# Mutating a helical minibinder against a DoxX-like protein

The target, a DoxX-like family protein from Macrococcus canis: MIIQTECGPLFKDDVSNDELKAIKIVKTIEGDVIMLNYLNNLYIAKQMFEAGKGKLQEDENLVQMFEEFGYSKEFMKLIGGVETTGAALLALSLFNKKFNQAGALLVGGVMVGAIYSHLKAGQGYEATKNARNILALNTTSFLASLKDDK

The starting design, an 84-residue minibinder: PPPPPPLRRFKRFLIRFFRRQVRDYRREKRIIRRMFPGASPEQRRFAEAIIEYIDDRELIAQLNVAKLLLLLEEDEREERRRQQ

Here is the predicted structure of the unmutated complex.
Amino acid sequence: MIIQTECGPLFKDDVSNDELKAIKIVKTIEGDVIMLNYLNNLYIAKQMFEAGKGKLQEDENLVQMFEEFGYSKEFMKLIGGVETTGAALLALSLFNKKFNQAGALLVGGVMVGAIYSHLKAGQGYEATKNARNILALNTTSFLASLKDDK
Amino acid sequence: PPPPPPLRRFKRFLIRFFRRQVRDYRREKRIIRRMFPGASPEQRRFAEAIIEYIDDRELIAQLNVAKLLLLLEEDEREERRRQQ
Repeated sequence: MIIQTECGPLFKDDVSNDELKAIKIVKTIEGDVIMLNYLNNLYIAKQMFEAGKGKLQEDENLVQMFEEFGYSKEFMKLIGGVETTGAALLALSLFNKKFNQAGALLVGGVMVGAIYSHLKAGQGYEATKNARNILALNTTSFLASLKDDK
Repeated sequence: PPPPPPLRRFKRFLIRFFRRQVRDYRREKRIIRRMFPGASPEQRRFAEAIIEYIDDRELIAQLNVAKLLLLLEEDEREERRRQQ
């Protein structure tokens, strides 16, 4: 079906055989975009919950990393709370699109802050790789949550 | 009210981002696989675990490309309906 669009982005962007397989998987889930987005949200929620838990538990490596950024342990725990809250909202996003949007905004803010902090600390672009990946997944989820409920 | 401006352009950017990720993951796996012929059994187990981890991340990236392509197709259908 997606390949059948005459003027769609698939015609303009070459679609590889691996992408065709991925499209089949998405369509086989019988999900509209909402269900696939929810599965993506659960993945992000898992990543954010683990990150937030470590910060709330004052993991030694995380405390040291935040000190290198010039941030207090108290700020680190605030970020852990935000990450945990964002994870919960994304996990509950199937019940209400506003939970998806709010959770994605919280996670997005933290990921942008993480990218900025790594770069400002002089740790280089490679240090931001994980945050950039989560931000991209999270932004994709936010964009999907803007589709109407028709 | 009209749809938000240029979310389609941003969706295309994300497609390029994830496609680049897939290419990078495939390159990383090729590099690791070139190291197998001299590896100890323990080193081989380690490399295979890393390759499996990379496989999972590659799949996630590919599924996000597919999701973004479907979102763009839906945008195109909506635009055609408005023009008719």

The binder began with two helices laid against a largely helical site. Its first helix rested Phe10, Leu14, Phe17 and Phe18 on a patch formed by target Ala136, Leu137 and Thr139. Its second ran past target residues from Glu19 to Tyr43 and reached Thr140, Ala144 and Lys147. Salt bridges involved target Asp18, Glu19, Lys129 and Lys147.

All structures and binding effects here were computed rather than measured, and may be mistaken. Each design was made from the best one so far, the baseline, and compared with it. Mutations always refer to the binder.

## Glu28→Asp

For Glu28→Asp, predicted binding was on a par with the baseline. Glu28, in the first helix, had formed a salt bridge with target Lys129. Aspartate kept the charge but, one methylene shorter, made no lasting contact. That bridge apparently contributed little, and the starting design remained the baseline.

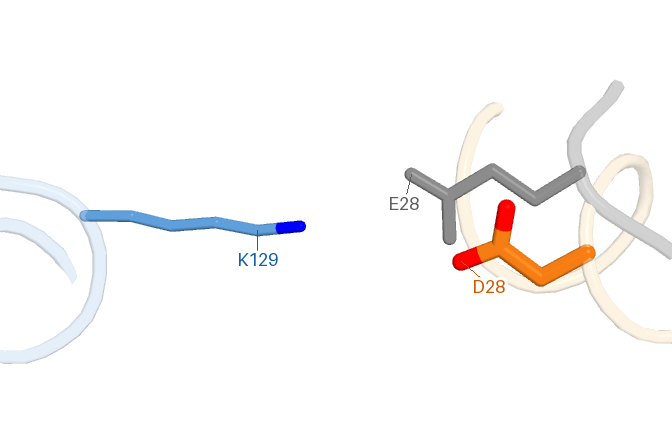
Glu28→Asp beside target Lys129, with the old side chain gray, the new one orange and target residues blue, as in all the close-ups. Dashes in these pictures mark polar contacts in a single prediction; only those that persist from model to model count as bonds in the text.

## Arg26→Glu, Ile60→Val and Arg77→Ser

Together, Arg26→Glu, Ile60→Val and Arg77→Ser left the modelled complex about as stable as before. Reversing the charge at 26 removed the salt bridge to target Asp18. In the second helix, Val60 touched target Leu137 where isoleucine had touched Tyr43, and position 77 stayed out of contact. Another salt bridge looked dispensable, though the effects could have offset each other. The baseline stood.

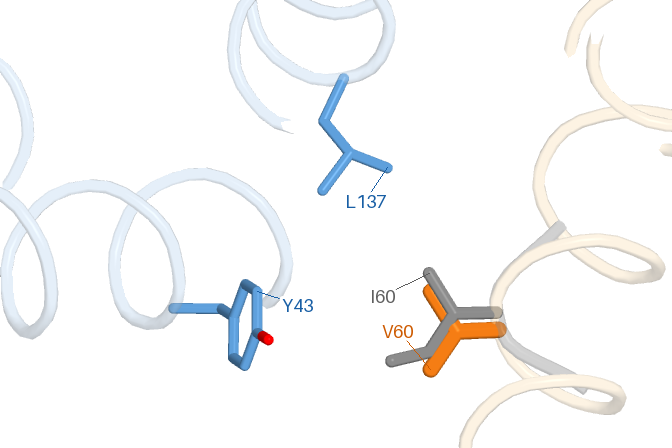
Ile60→Val with target Tyr43 and Leu137.

## Lys67→His

The Lys67→His design was a keeper, predicted to bind far better. Lys67, in the second helix, had lain against target Val33 and Leu36 and hydrogen-bonded to Asn37. Histidine gave up that bond and nestled against Leu36 and Asn37, while binder Asn64 gained packing and a hydrogen bond with target Thr140.

A compact, mostly neutral ring is probably easier to bury here than a flexible charged chain, and may have let the helix seat more closely. This became the baseline.

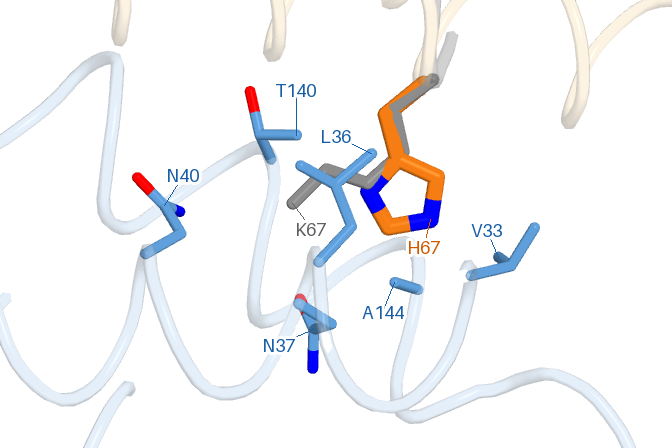
Lys67→His among target Val33, Leu36, Asn37 and Thr140.

## Glu74→Gln

With Glu74→Gln, computed binding matched the baseline. Both side chains, late in the second helix, leaned on target Lys147, although binder Leu71 lost its contact with that lysine. The glutamate had not been forming a salt bridge, which may be why its charge was expendable. The mutation was not kept.

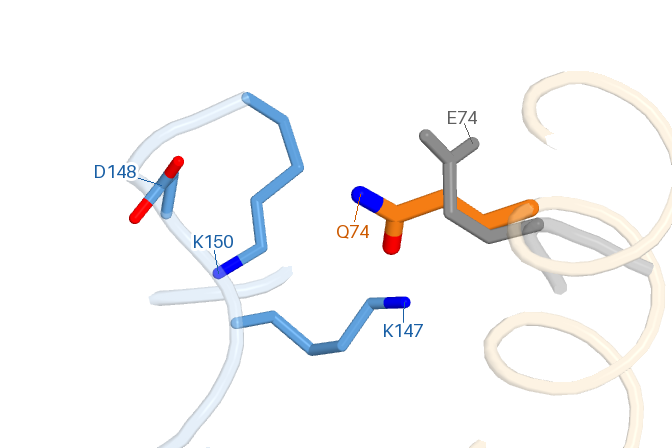
Glu74→Gln near target Lys147, Asp148 and Lys150.

## Arg19→His

Arg19→His had little effect on the predicted stability of the complex. The first-helix arginine had paired with target Glu19 and hydrogen-bonded to the backbone of Asp14; histidine touched target Leu10 instead. The pose shifted, and binder Val65 and Ala66 came away from target Glu19 and Ala22. The contacts do not explain why these losses cost so little. Arg19 stayed.

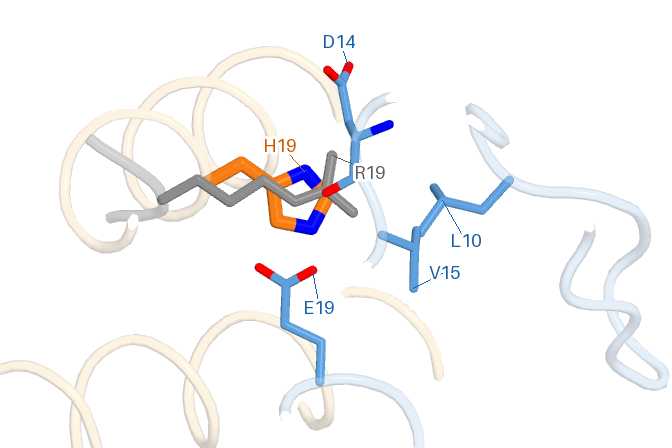
Arg19→His with target Leu10, Asp14, Val15 and Glu19.

## Phe18→Trp

The Phe18→Trp design was dropped, with far worse predicted binding. Phe18 had sat against target Ala136 and Leu137, and with tryptophan the complex could not be modelled reliably. There were thus no new contacts to read, but a plausible inference is that the larger indole did not fit so close to the target helix.

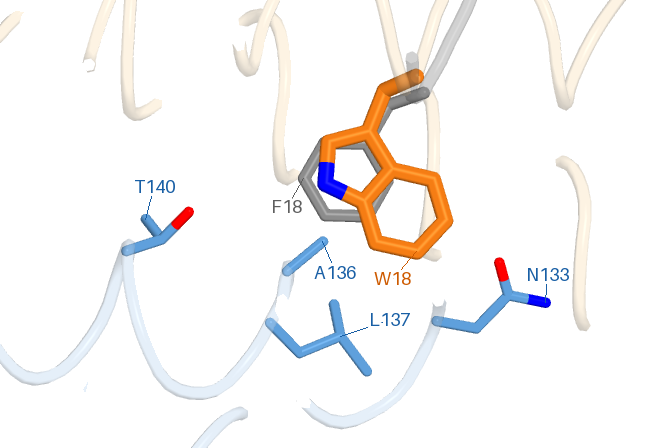
Phe18→Trp with target Asn133, Ala136, Leu137 and Thr140.

## Phe18→His, Ile60→Met and Ala61→His

Combining Phe18→His, Ile60→Met and Ala61→His gave a gain in predicted binding. His18 preserved the contacts with target Ala136 and Leu137 and added a hydrogen bond to Thr140. Ile60 had only grazed target Asn40 and Leu137, whereas methionine settled against both and against Tyr43. His61 reached target Asn133 and Leu137, which alanine had not.

Nearby, binder Tyr25 replaced Gln21 as the hydrogen-bond partner of target Asn133, binder Phe17 gained target Arg132, and binder Lys11 left target Leu143. The three new side chains all met target Leu137, suggesting a better-filled interface with polar groups suited to its polar border. No single mutation could be credited, and all three entered the baseline.

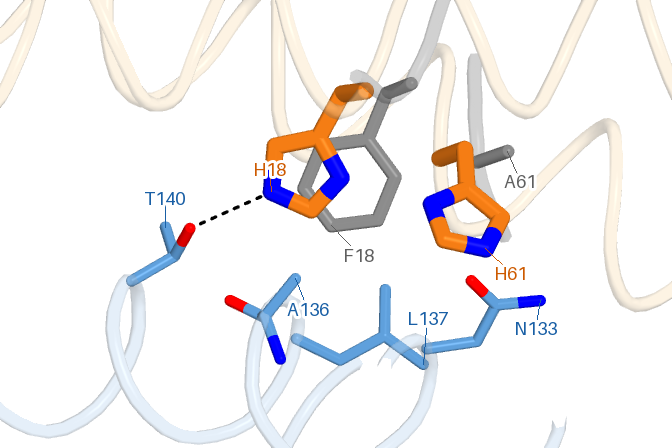
Phe18→His and Ala61→His with target Asn133, Ala136, Leu137 and Thr140.

## Phe36→Tyr, Ile54→Asn and Arg77→Ala

Phe36→Tyr, Ile54→Asn and Arg77→Ala left the computed stability essentially unchanged. None of these positions held the target before or after, consistent with the flat result. Binder Leu69 picked up target Phe11 without evident benefit, and the baseline was retained.

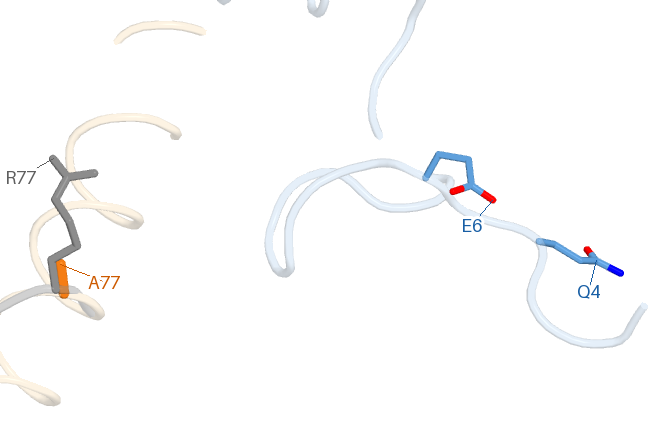
Arg77→Ala with target Gln4 and Glu6.

## Ile54→Asn, Asp56→Glu and Glu73→Ala

The design with Ile54→Asn, Asp56→Glu and Glu73→Ala showed neither gain nor loss in predicted binding. In the second helix, positions 54 and 73 remained clear of the target, and either acid at 56 just brushed target Tyr43. With the interface so little altered, the tie was unsurprising, and nothing was carried forward.

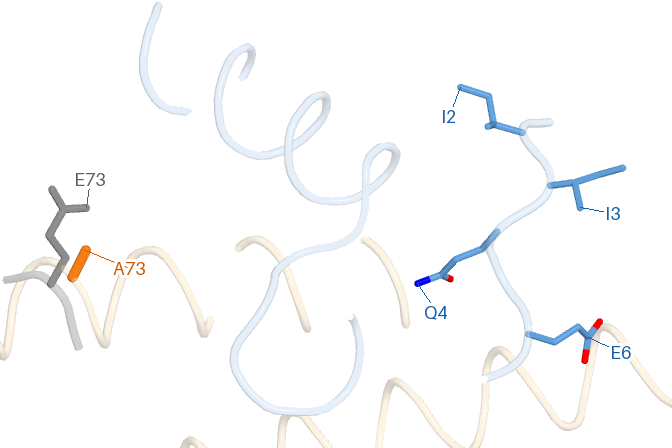
Glu73→Ala with target Ile2, Ile3, Gln4 and Glu6.

## Asp56→Glu

On its own, Asp56→Glu was also predicted to bind about as well as the baseline. The extra methylene did not turn the glancing contact with target Tyr43 into a firm one, so Asp56 stayed.

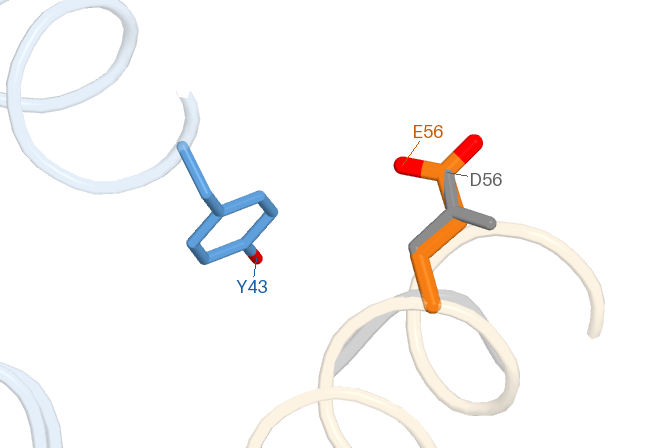
Asp56→Glu beside target Tyr43.

## Phe10→Tyr, Phe17→Gln and Leu63→Tyr

Phe10→Tyr, Phe17→Gln and Leu63→Tyr greatly destabilized the modelled complex. Phe10 had covered target Thr139 and Leu143, and Phe17 target Arg132 and Ala136; neither replacement held any contact. Tyr63, in the second helix, kept target Leu36 and added Ala22, but binder His67 lost target Thr140.

New contacts from binder Leu14, Tyr25 and His61 did not compensate. Losing the nonpolar cover of both phenylalanines is a likely cause, although the bulkier Tyr63 could also have disturbed the fit. The design was set aside.

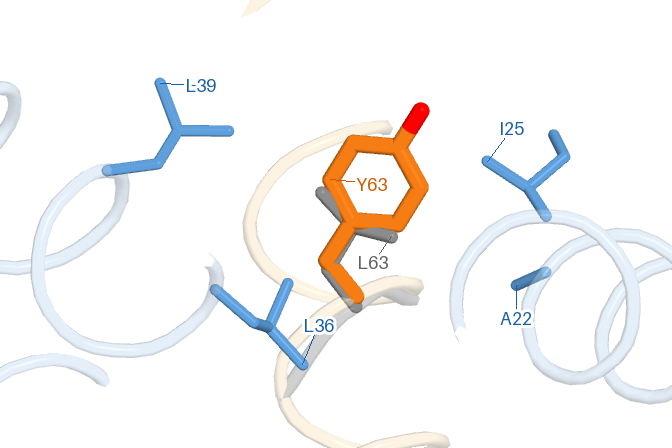
Leu63→Tyr among target Ala22, Ile25, Leu36 and Leu39.

## Glu74→Gln on the later baseline

Made again, Glu74→Gln brought no gain and no loss in predicted binding. Glutamine lay more fully against target Lys147 than the glutamate now did. Binder Leu69 gained target Phe11, while binder Leu70 lost target Val26. These small exchanges seemed to balance, and Glu74 remained.

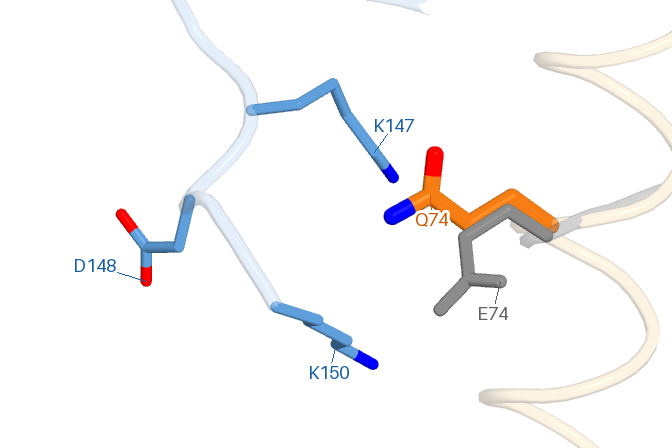
Glu74→Gln alongside target Lys147, Asp148 and Lys150.

## Leu63→Val, Glu73→Pro and Glu74→Gln

For Leu63→Val, Glu73→Pro and Glu74→Gln, the prediction was a loss relative to the baseline. Val63 still touched target Leu36, Pro73 was out of contact like the glutamate before it, and Gln74 no longer reached target Lys147. Binder Met60 gained target Leu39, but binder Glu58 came near the like-charged target Asp18.

Since Glu74→Gln alone had been neutral, suspicion fell on the other two. Proline interrupts a helix's backbone hydrogen bonding, and β-branched valine favors helices less than leucine, so either could have unsettled the second helix. None was kept.

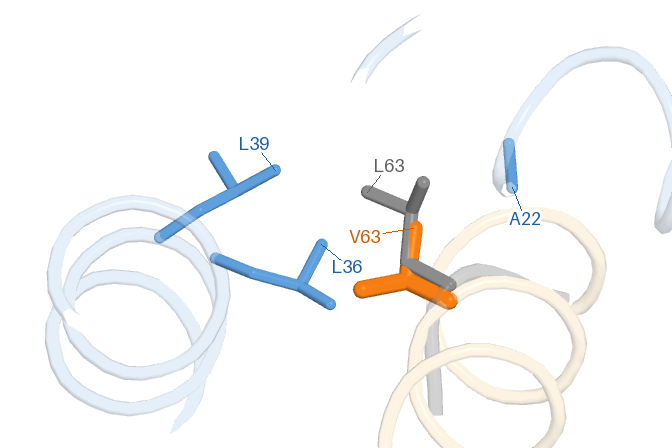
Leu63→Val with target Ala22, Leu36 and Leu39.

## Tyr25→Leu

Tyr25→Leu left the modelled complex roughly as stable as the baseline. Leucine could not replace the hydrogen bond from this first-helix tyrosine to target Asn133, and made no lasting contact. Packing was reshuffled elsewhere, with binder Met60 trading target Leu137 for Leu39, for example. The hydrogen bond appeared inessential, but with nothing gained, Tyr25 stayed.

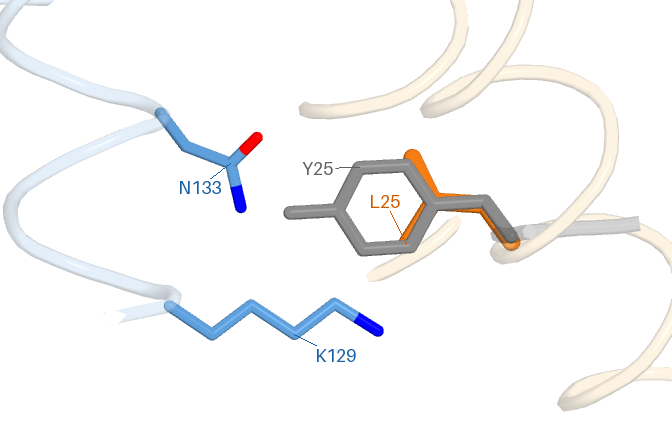
Tyr25→Leu with target Lys129 and Asn133.

## Tyr25→Trp, Glu28→Trp and Asn64→Val

The design carrying Tyr25→Trp, Glu28→Trp and Asn64→Val was discarded, its predicted binding far worse. No dependable pose emerged. In the baseline, Tyr25 had bonded to target Asn133 and Glu28 to Lys129, while Asn64 had hydrogen-bonded to target Asn40 and Thr140 and lain against Leu137.

The first two interactions had each been lost earlier at little cost, which points toward Asn64, whose hydrogen bonds a valine side chain cannot make. Crowding from the two tryptophans remained another possibility.

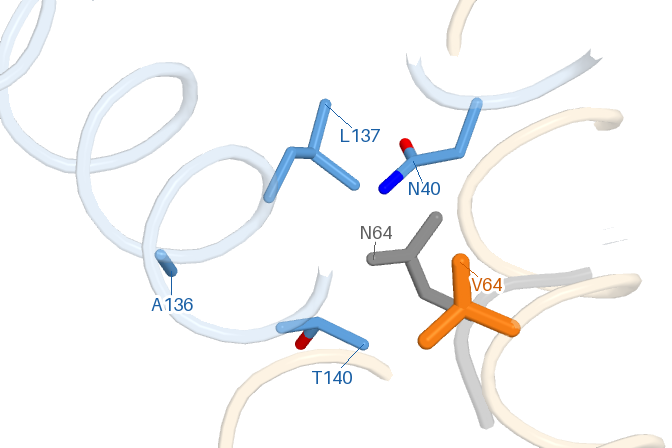
Asn64→Val among target Asn40, Ala136, Leu137 and Thr140.

## Glu73→Ala

By itself, Glu73→Ala gave parity with the baseline in computed binding. Unlike glutamate, the alanine touched target Cys7 and Gly8, and binder Leu70 also met Cys7. These contacts near the target's N-terminus had not appeared with Ala73 earlier and may have been incidental. The baseline was unchanged.

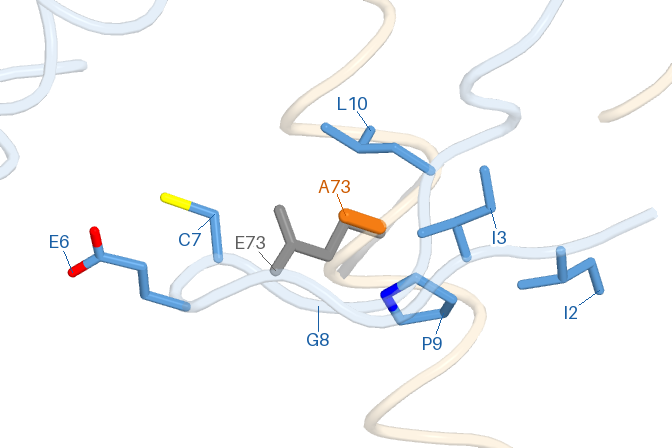
Glu73→Ala near target Glu6, Cys7, Gly8 and Pro9.

## Leu7→Val, Arg26→Lys and Glu76→Val

Leu7→Val, Arg26→Lys and Glu76→Val made little difference to predicted stability. Val7 lost leucine's faint contact with target Leu143, Lys26 maintained the salt bridge to target Asp18, and Val76 found target Cys7 where glutamate had touched nothing. This looked like a conservative swap plus a trade at the margins, and it was not adopted.

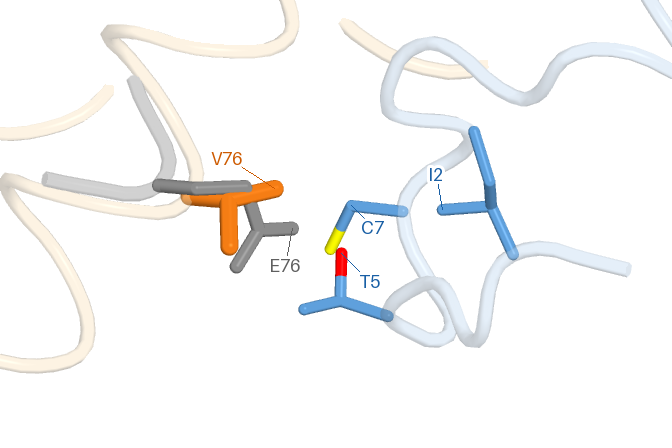
Glu76→Val with target Ile2, Thr5 and Cys7.

## Leu72→Met, Glu74→Lys and Glu78→Ile

The design with Leu72→Met, Glu74→Lys and Glu78→Ile was expected to bind no better and no worse. Position 72 stayed off the target, Lys74 lay against target Lys147 despite their like charges, and Ile78 gave up the salt bridge to that lysine. Binder Lys11 regained target Leu143. This end of the second helix seemed tolerant of charge changes, perhaps because water screens them. The baseline held.

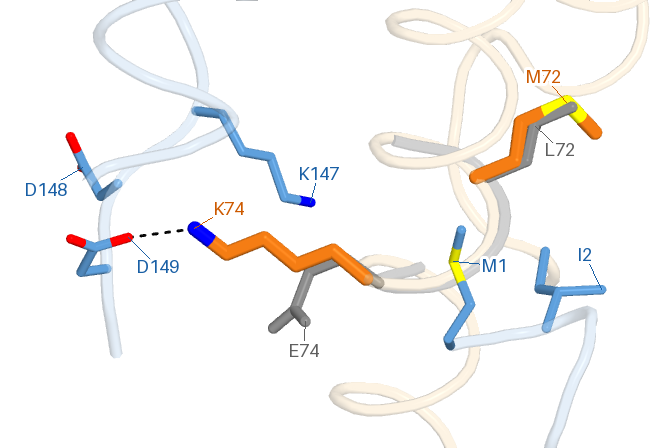
Glu74→Lys and Leu72→Met with target Met1, Ile2, Lys147, Asp148 and Asp149.

## Leu14→Gln

With Leu14→Gln, predicted binding stayed level with the baseline. Glutamine kept leucine's contact with target Thr139 but lost Ala136. Binder His18 lost its hydrogen bond to target Thr140, while binder His61 gained one to target Asn133 and binder Leu69 met target Phe11. Compensation may explain why a polar residue was tolerated here. Leu14 was retained.

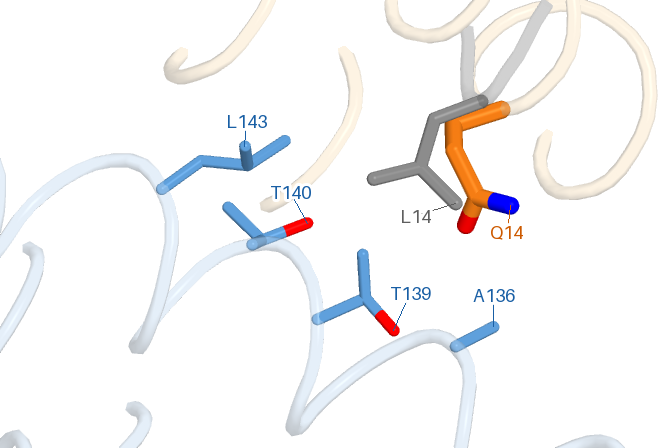
Leu14→Gln with target Ala136, Thr139, Thr140 and Leu143.

## The final design

The best design overall combined Lys67→His with Phe18→His, Ile60→Met and Ala61→His. It was predicted to bind far better than the start, with a confidently modelled interface.

Its sequence: PPPPPPLRRFKRFLIRFHRRQVRDYRREKRIIRRMFPGASPEQRRFAEAIIEYIDDRELMHQLNVAHLLLLLEEDEREERRRQQ

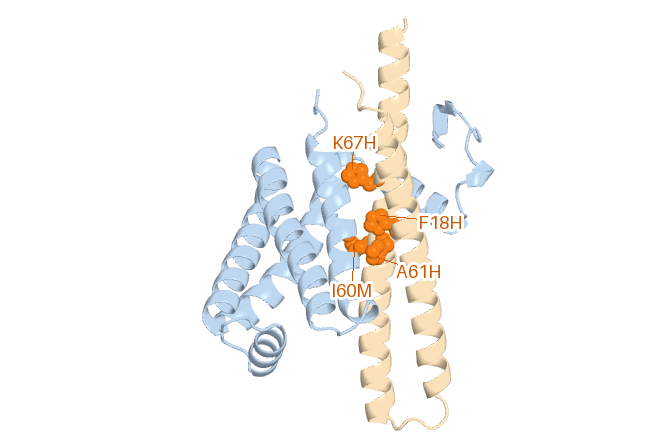
The final complex, with the target pale blue, the binder pale orange and the side chains that differ from the start shown as orange spheres.

## What the predictions favor against this target

The predictions favored close packing around target Leu36, Asn40, Leu137 and Thr140, by side chains that can also accommodate polar neighbors. The clearest case was histidine over lysine at binder position 67, against target Val33, Leu36, Asn37 and Thr140. His18, Met60 and His61 were favored as a set around target Leu137. Binder Asn64, bridging target Asn40 and Thr140, and the nonpolar Phe10, Phe17 and Leu63 looked worth preserving, although they were only changed alongside other mutations.

The changes to avoid were tryptophan at binder position 18 and, less certainly, polar replacements for Phe10 and Phe17, a nonpolar residue at 64, paired tryptophans at 25 and 28, and proline in the second helix. Individual salt bridges to target Asp18, Glu19, Lys129 and Lys147 could be lost with little predicted cost, and added contacts near the target's N-terminus brought no clear benefit. Fit at the center of the site appeared to matter more than charge at its rim.